# Mutating a nanobody against a rhodanese domain

The target is a rhodanese domain-containing protein from Sphingobacterium, possibly just one domain of it.

Target sequence: MIKILTLPEFKAQIENKPVQLLDVRTEMEYDLGKIEGSTLINVQSSDFEELAAQKVNLDEPIYLYCRSGMRSQIAAKLLENIGAKEIYDLQGGYVSWIQNNK

Starting nanobody: QVQLQESGGGLVQPGGSLRLSCAASGFTSDSSLMSWVRQAPGEGREWVSSIYVGSGTTYYDDSVKGRFTIARDNVKNTLYLLMDSLKSDDTAVYYCTTVVSEPDDGESLDVWGQGTQVTVSS

Folding the sequences together gives this model.
Amino acid sequence: MIKILTLPEFKAQIENKPVQLLDVRTEMEYDLGKIEGSTLINVQSSDFEELAAQKVNLDEPIYLYCRSGMRSQIAAKLLENIGAKEIYDLQGGYVSWIQNNK
Amino acid sequence: QVQLQESGGGLVQPGGSLRLSCAASGFTSDSSLMSWVRQAPGEGREWVSSIYVGSGTTYYDDSVKGRFTIARDNVKNTLYLLMDSLKSDDTAVYYCTTVVSEPDDGESLDVWGQGTQVTVSS
């Protein structure tokens, strides 16, 4: 199951408990700014599925984001292919997140 | 700067075939995942297929599996989408896309082509 959450929905769900939070952007983007508590797994890297299988519990909810939404939609499909059950994607990505923290 | 240009769209009957091309100029080594995305009139963009340039690993949306094939020619820096068994629901503008990193500020950009129209009707 893949569901796109609005910024308020996403924020409320990740702030209330420890969650699996993935940043699927590049390392350079991550170094310049990220959502606190996120783990970087770059969807542009061909080892994405291998790293996800090692670092993520596929039977638990996964929260993910990219810069603006497209890469994270692709990442969600790839995660579902390897057996992820419950995936939440941030609508508008990191750009939306930082606009609300100014 | 990477620029993408799609071609090969057209009008085709149901069950027909088309090959789309996406020519990349200004190629950089930073682009490792290339994708096709489509948009029907009045609808949101829908992911179709992706390929990792290095490994050659391919992915498809369930709606196109078995009918579409993504491929890349690394020598020509050209991305292809071979579409067989076309249906009316495949009618859309097809875009190729990738992500590149800017050298000066480290910002990554989504790069999109202009799109090519595919129309499937009898």

The target's site includes loop residues Thr26, Val43 to Ser46 and Arg67. Its helices contribute acidic Glu29, Glu49 and Glu50, basic Arg71 and Lys77, polar Asn81, and hydrophobic Met28, Met70, Ile74 and Leu78.

All structures and outcomes here are computed, not measured. Numbering runs sequentially along each chain and follows no antibody scheme. Each trial is compared with the template, the best design so far.

## Trial 1: L33I+S55R+S101F

Problem: What happens with L33I in CDR1, S55R in CDR2 and S101F in CDR3 together?

Solution: The variant ranks far worse and is dropped. In the template, binder Leu33 rests against target Gln44, while binder Ser55 and Ser101 graze target Ser46 and Thr26, respectively. The variant cannot be placed reliably, and no single mutation can be blamed.

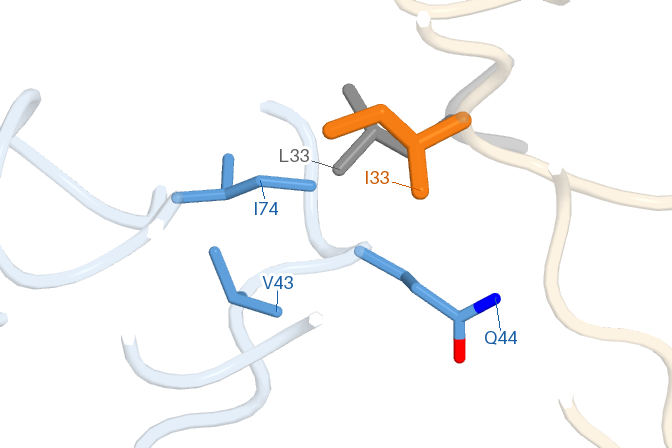
L33I near target Val43, Gln44 and Ile74, with the old side chain gray, the new one orange and target residues blue. Only one of the repeated predictions is pictured each time, with dashes for its possible hydrogen bonds; a bond that most other predictions lack is treated as absent in the text.

## Trial 2: S101I

Problem: How does S101I in CDR3 fare?

Solution: It ranks about the same, so the template stays. Isoleucine turns serine's faint contact with target Thr26 into packing, which apparently adds little.

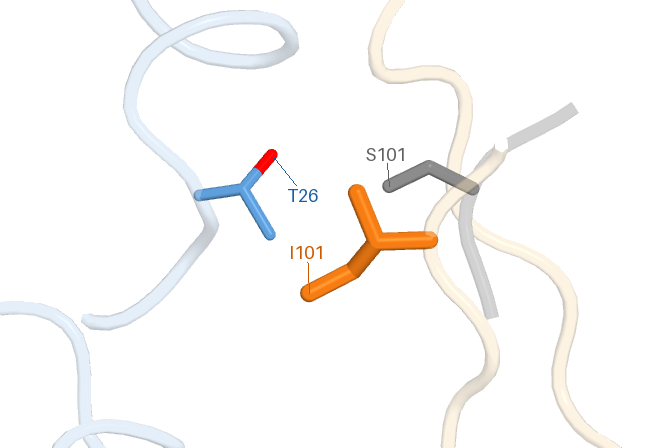
S101I beside target Thr26.

## Trial 3: Y52Q

Problem: What does Y52Q in CDR2 do?

Solution: It is predicted to diminish binding and is discarded. Binder Tyr52 hydrogen-bonds to the target backbone at Val43 and Ser45 and lies against Ser45, Ser46 and Leu78. Glutamine yields no dependable pose, perhaps because it lacks the ring's broad packing surface.

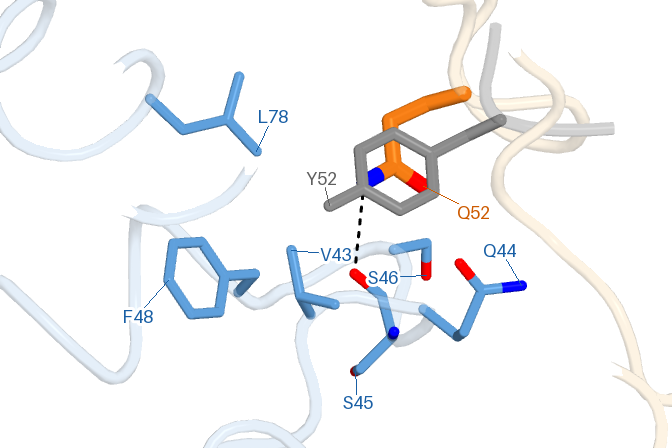
Y52Q among target Val43 to Ser46, Phe48 and Leu78.

## Trial 4: S35G

Problem: What follows from S35G in CDR1?

Solution: The variant is far inferior by the score and is not kept. Binder Ser35 only brushes target Ile74, so contacts do not explain why the pose becomes uncertain. Glycine may loosen the nanobody's own structure.

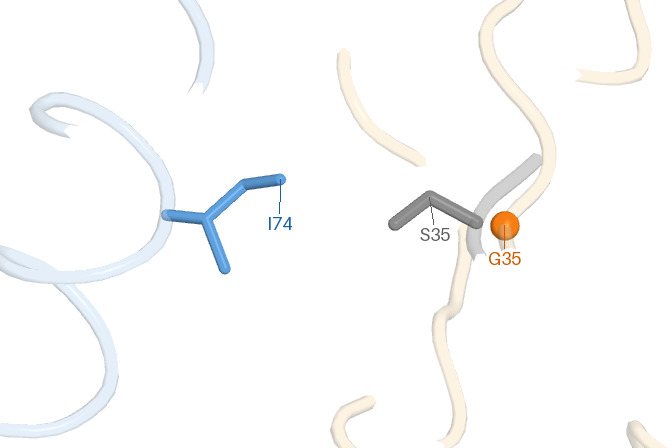
S35G near target Ile74, with the variant laid onto the template's pose.

## Trial 5: V99Y

Problem: How does V99Y in CDR3 compare?

Solution: It is about level by the score, and the template stands. Tyrosine packs against target Gln44 and Arg71 as valine does, while binder Ser108 loses its packing with target Glu29.

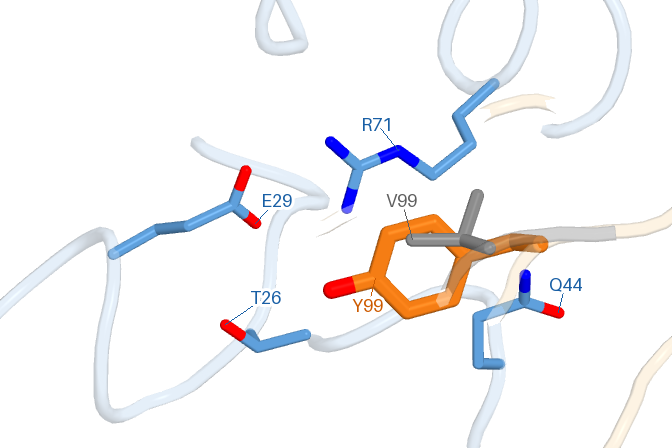
V99Y with target Thr26, Glu29, Gln44 and Arg71.

## Trial 6: V99A

Problem: What about V99A at the same position?

Solution: It is predicted to boost binding and becomes the template. Alanine still packs against target Arg71 but trades packing with Gln44 for a backbone hydrogen bond. Binder Ser108 makes the same trade at target Glu29. In the framework, Trp47 gains packing with target Leu78, and Tyr60 a backbone hydrogen bond to target Asn81. A side chain smaller than valine or tyrosine may let the nanobody settle closer.

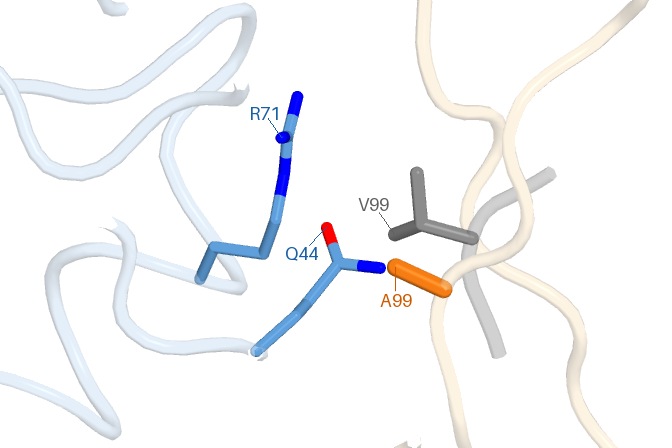
V99A beside target Gln44 and Arg71.

## Trial 7: E107I

Problem: What is the effect of E107I in CDR3?

Solution: It ranks better and is carried forward. Glutamate both packs against target Arg67 and forms a salt bridge with it, whereas isoleucine only packs. An exposed salt bridge can be worth little, and a hydrophobic partner may better suit arginine's aliphatic stem.

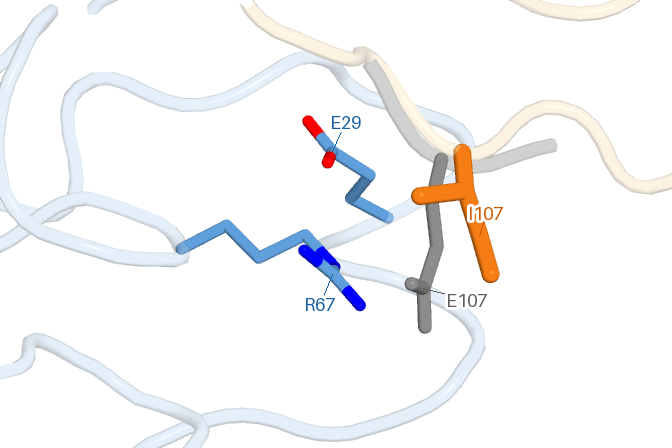
E107I near target Glu29 and Arg67.

## Trial 8: T57R+D105T+S108A

Problem: How does T57R in CDR2 fare alongside D105T and S108A in CDR3?

Solution: The combination is superior by the score, and all three enter the template. Where threonine has no lasting contact, binder Arg57 forms salt bridges with target Glu49 and Glu50. Position 105 still skims target Met28 and Leu32. Binder Ala108 keeps the backbone hydrogen bonds to target Glu29 and Arg71 but loses serine's bond to Gln44. The charge pairing is a plausible cause, though no variant isolates it.

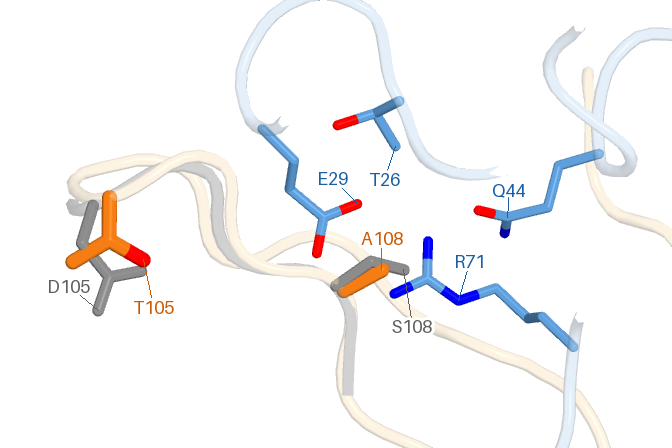
S108A and D105T with target Thr26, Glu29, Gln44 and Arg71.

## Trial 9: G54S

Problem: What does G54S in CDR2 change?

Solution: It is expected to make little difference and is left out. Glycine has no steady partner, and serine reaches just far enough to graze target Ser46.

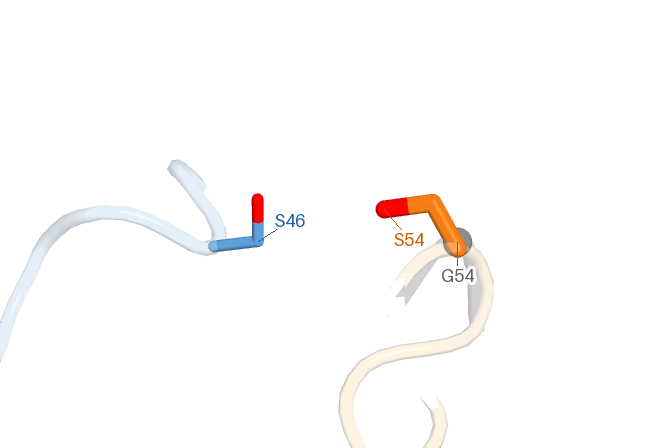
G54S beside target Ser46.

## Trial 10: S29F

Problem: What comes of S29F in CDR1?

Solution: It is expected to help and joins the template. Neither residue holds a contact with the target, so contacts leave the gain unexplained. Phenylalanine might steady CDR1 by packing within the nanobody.

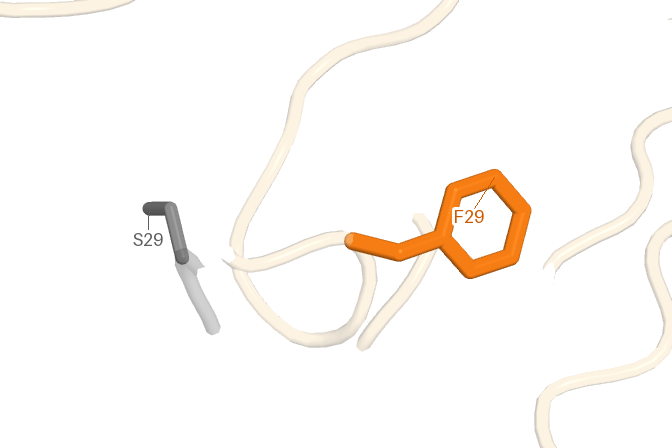
S29F, with the old binder laid onto the new pose and no target residue close enough to draw.

## Trial 11: Y59M

Problem: Where does Y59M in CDR2 rank?

Solution: It ranks far worse, so tyrosine stays. Binder Tyr59 hydrogen-bonds to target Glu49 and packs against Leu78 and Asn81, while methionine retains only Leu78. The binder also loses the Trp47 packing with target Leu78, the Arg57 salt bridge to target Glu50 and the Tyr60 bond to target Asn81. The rigid ring and its hydroxyl seem to hold this whole patch in register.

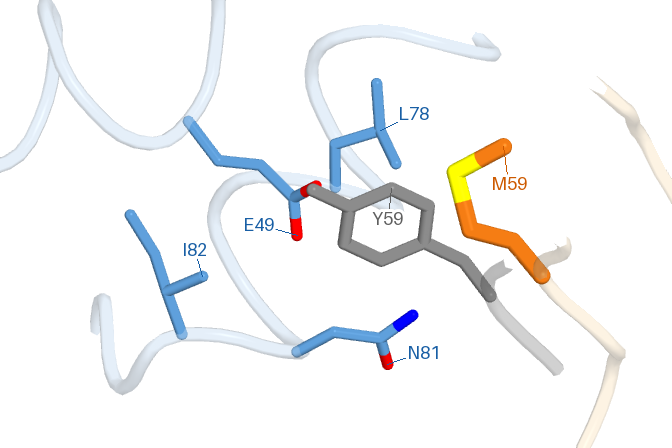
Y59M with target Glu49, Leu78, Asn81 and Ile82.

## Trial 12: Y52W+I107L+L109I

Problem: What happens when Y52W in CDR2 accompanies I107L and L109I in CDR3?

Solution: The set is predicted to diminish binding sharply and is dropped. In the template, binder Tyr52 bonds to the backbone of target Val43 and nestles against Gln44, Ser45, Ser46 and Leu78. Binder Ile107 leans on target Arg67, which binder Leu109 just brushes. The variant has no trustworthy pose. Tryptophan may be too bulky, but its effect cannot be separated from the others.

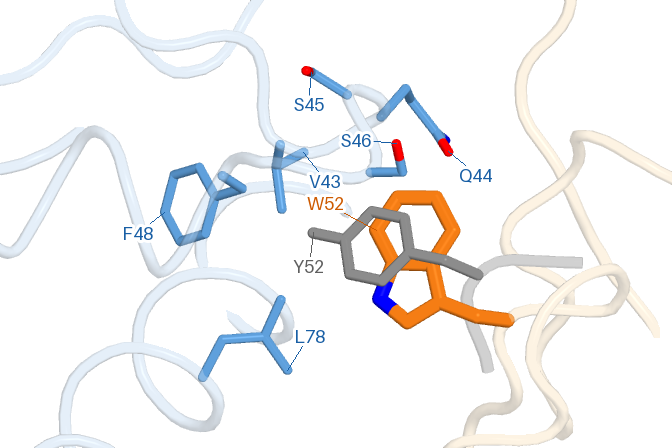
Y52W among target Val43 to Ser46, Phe48 and Leu78.

## Trial 13: Y52R

Problem: How does Y52R fare alone?

Solution: It is expected to hurt greatly, and the template is unchanged. Arginine hydrogen-bonds to the target backbone at Val43 and Ser45 and forms a salt bridge with Glu49, but tyrosine's packing disappears. Binder Arg57 loses its own bridge to target Glu49, although it and Tyr59 now pack there. The binder's Trp47 packing with target Leu78 and Tyr60 bond to target Asn81 also go. New polar contacts apparently cannot replace the ring.

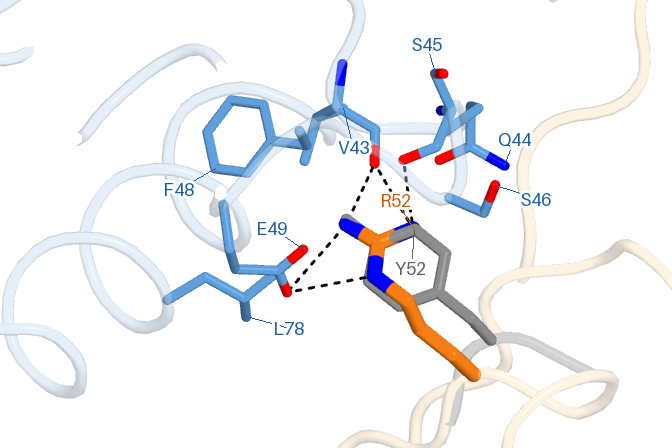
Y52R among target Val43 to Ser46, Phe48, Glu49 and Leu78.

## Trial 14: A99S

Problem: What does A99S in CDR3 do?

Solution: It ranks about even, so alanine remains. Serine, also small, preserves the backbone bond to target Gln44 and the packing with Arg71. Binder Ala108 swaps its backbone bond to that arginine for packing.

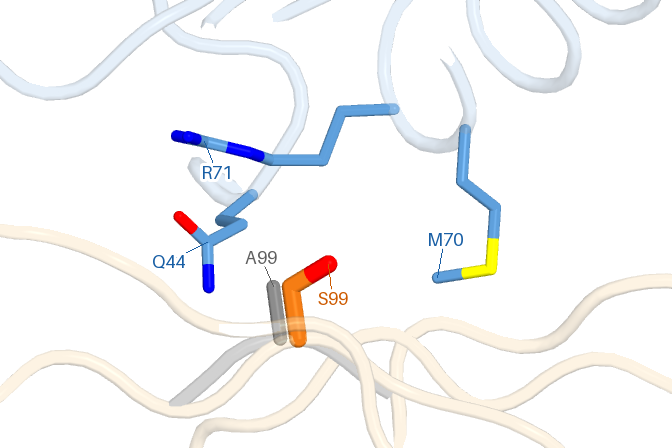
A99S with target Gln44, Met70 and Arg71.

## Trial 15: L109Q

Problem: What follows from L109Q in CDR3?

Solution: Predicted binding hardly changes, and the template stays. Both side chains only skim target Arg67, which may explain the tolerance. Binder Ala108 loses its backbone bond to target Arg71 at no evident cost.

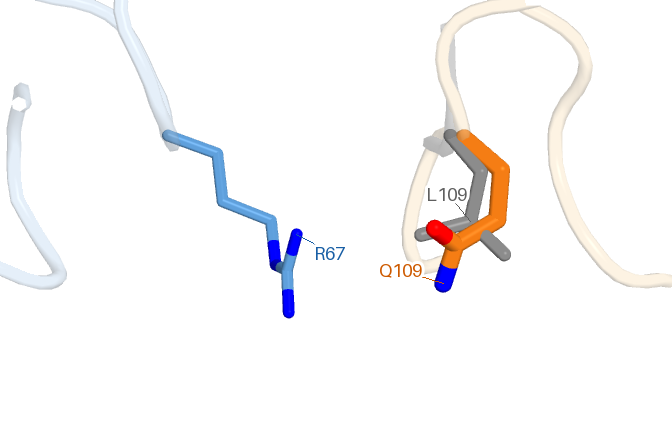
L109Q near target Arg67.

## Trial 16: G106L

Problem: How does G106L in CDR3 compare?

Solution: It is roughly equal by the score and is not adopted. Glycine's backbone hydrogen bond to target Thr26 gives way to leucine's packing against Met28, possibly an even exchange.

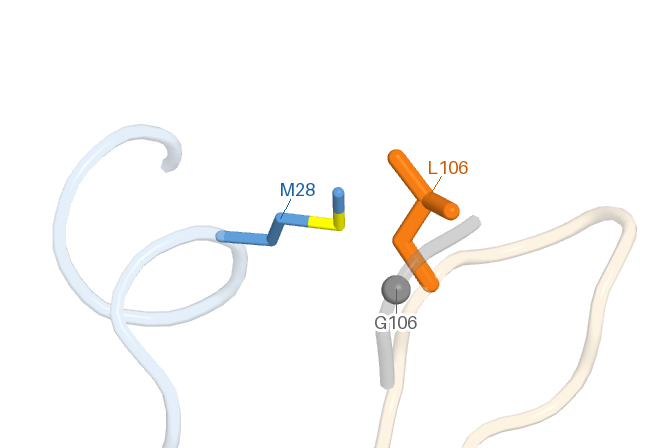
G106L beside target Met28.

## Trial 17: S101Q

Problem: What is the effect of S101Q in CDR3?

Solution: It ranks about the same, so serine stays. Like isoleucine earlier, glutamine makes fuller contact with target Thr26 than serine does, without apparent benefit.

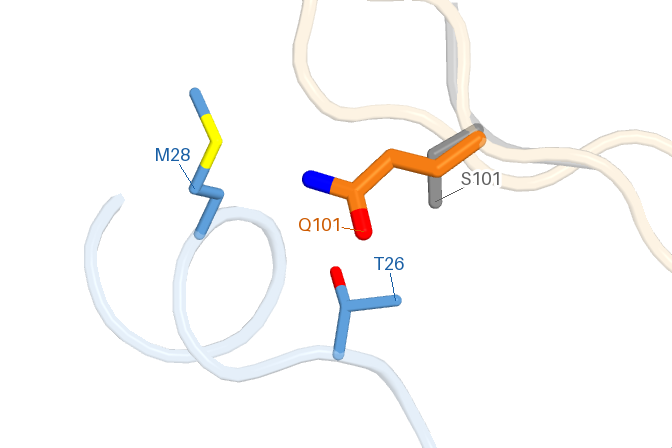
S101Q near target Thr26 and Met28.

## Trial 18: A108N

Problem: What comes of A108N in CDR3?

Solution: It is inferior by the score and is discarded. Asparagine keeps the backbone bond to target Glu29 but replaces the one to Arg71 with a side-chain hydrogen bond and packing. Being larger than alanine or serine, it may crowd the loop. The lost backbone bond alone is an unlikely cause, since A99S and L109Q shed it harmlessly.

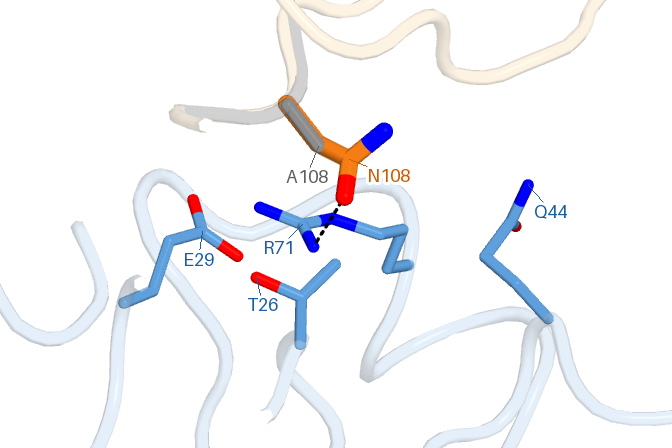
A108N with target Thr26, Glu29, Gln44 and Arg71.

## S29F+T57R+V99A+D105T+E107I+S108A

The overall best is the template from trial 10, which ranks far better than the start and has a confidently predicted interface.

Final nanobody: QVQLQESGGGLVQPGGSLRLSCAASGFTFDSSLMSWVRQAPGEGREWVSSIYVGSGRTYYDDSVKGRFTIARDNVKNTLYLLMDSLKSDDTAVYYCTTAVSEPDTGIALDVWGQGTQVTVSS

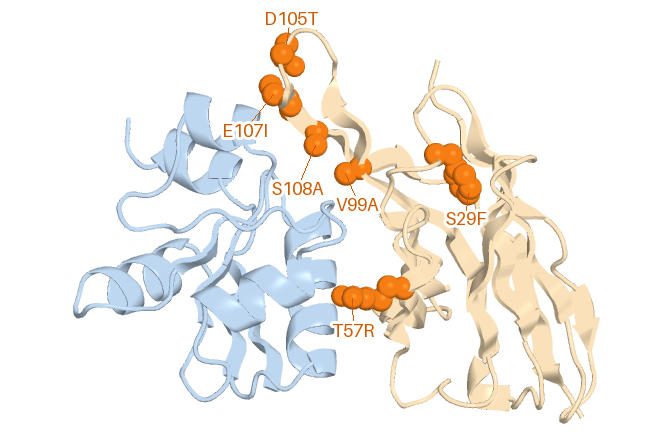
The final complex, with the target pale blue, the binder pale orange and side chains that differ from the start as orange spheres.

## What this target wants

The predictions favor tyrosines at binder positions 52 and 59, where rings pack around target Leu78 and hydrogen bonds reach the Val43 backbone and Glu49. Binder Arg57 complements target Glu49 and Glu50, though it is tested only in combination. Further packing comes from binder Leu33 on target Val43 and Gln44, Trp47 on target Lys77 and Leu78, and Asp110 and Trp112 on target Met70.

In CDR3, they favor small residues at 99 and 108, whose backbones bond to target Gln44, Glu29 and Arg71, and hydrophobic isoleucine at 107 against target Arg67. Binder Phe29 is favored without any steady contact, while the single mutations at 54, 101, 106 and 109 matter little. The predictions argue against replacing either tyrosine, or putting glycine at 35 or asparagine at 108.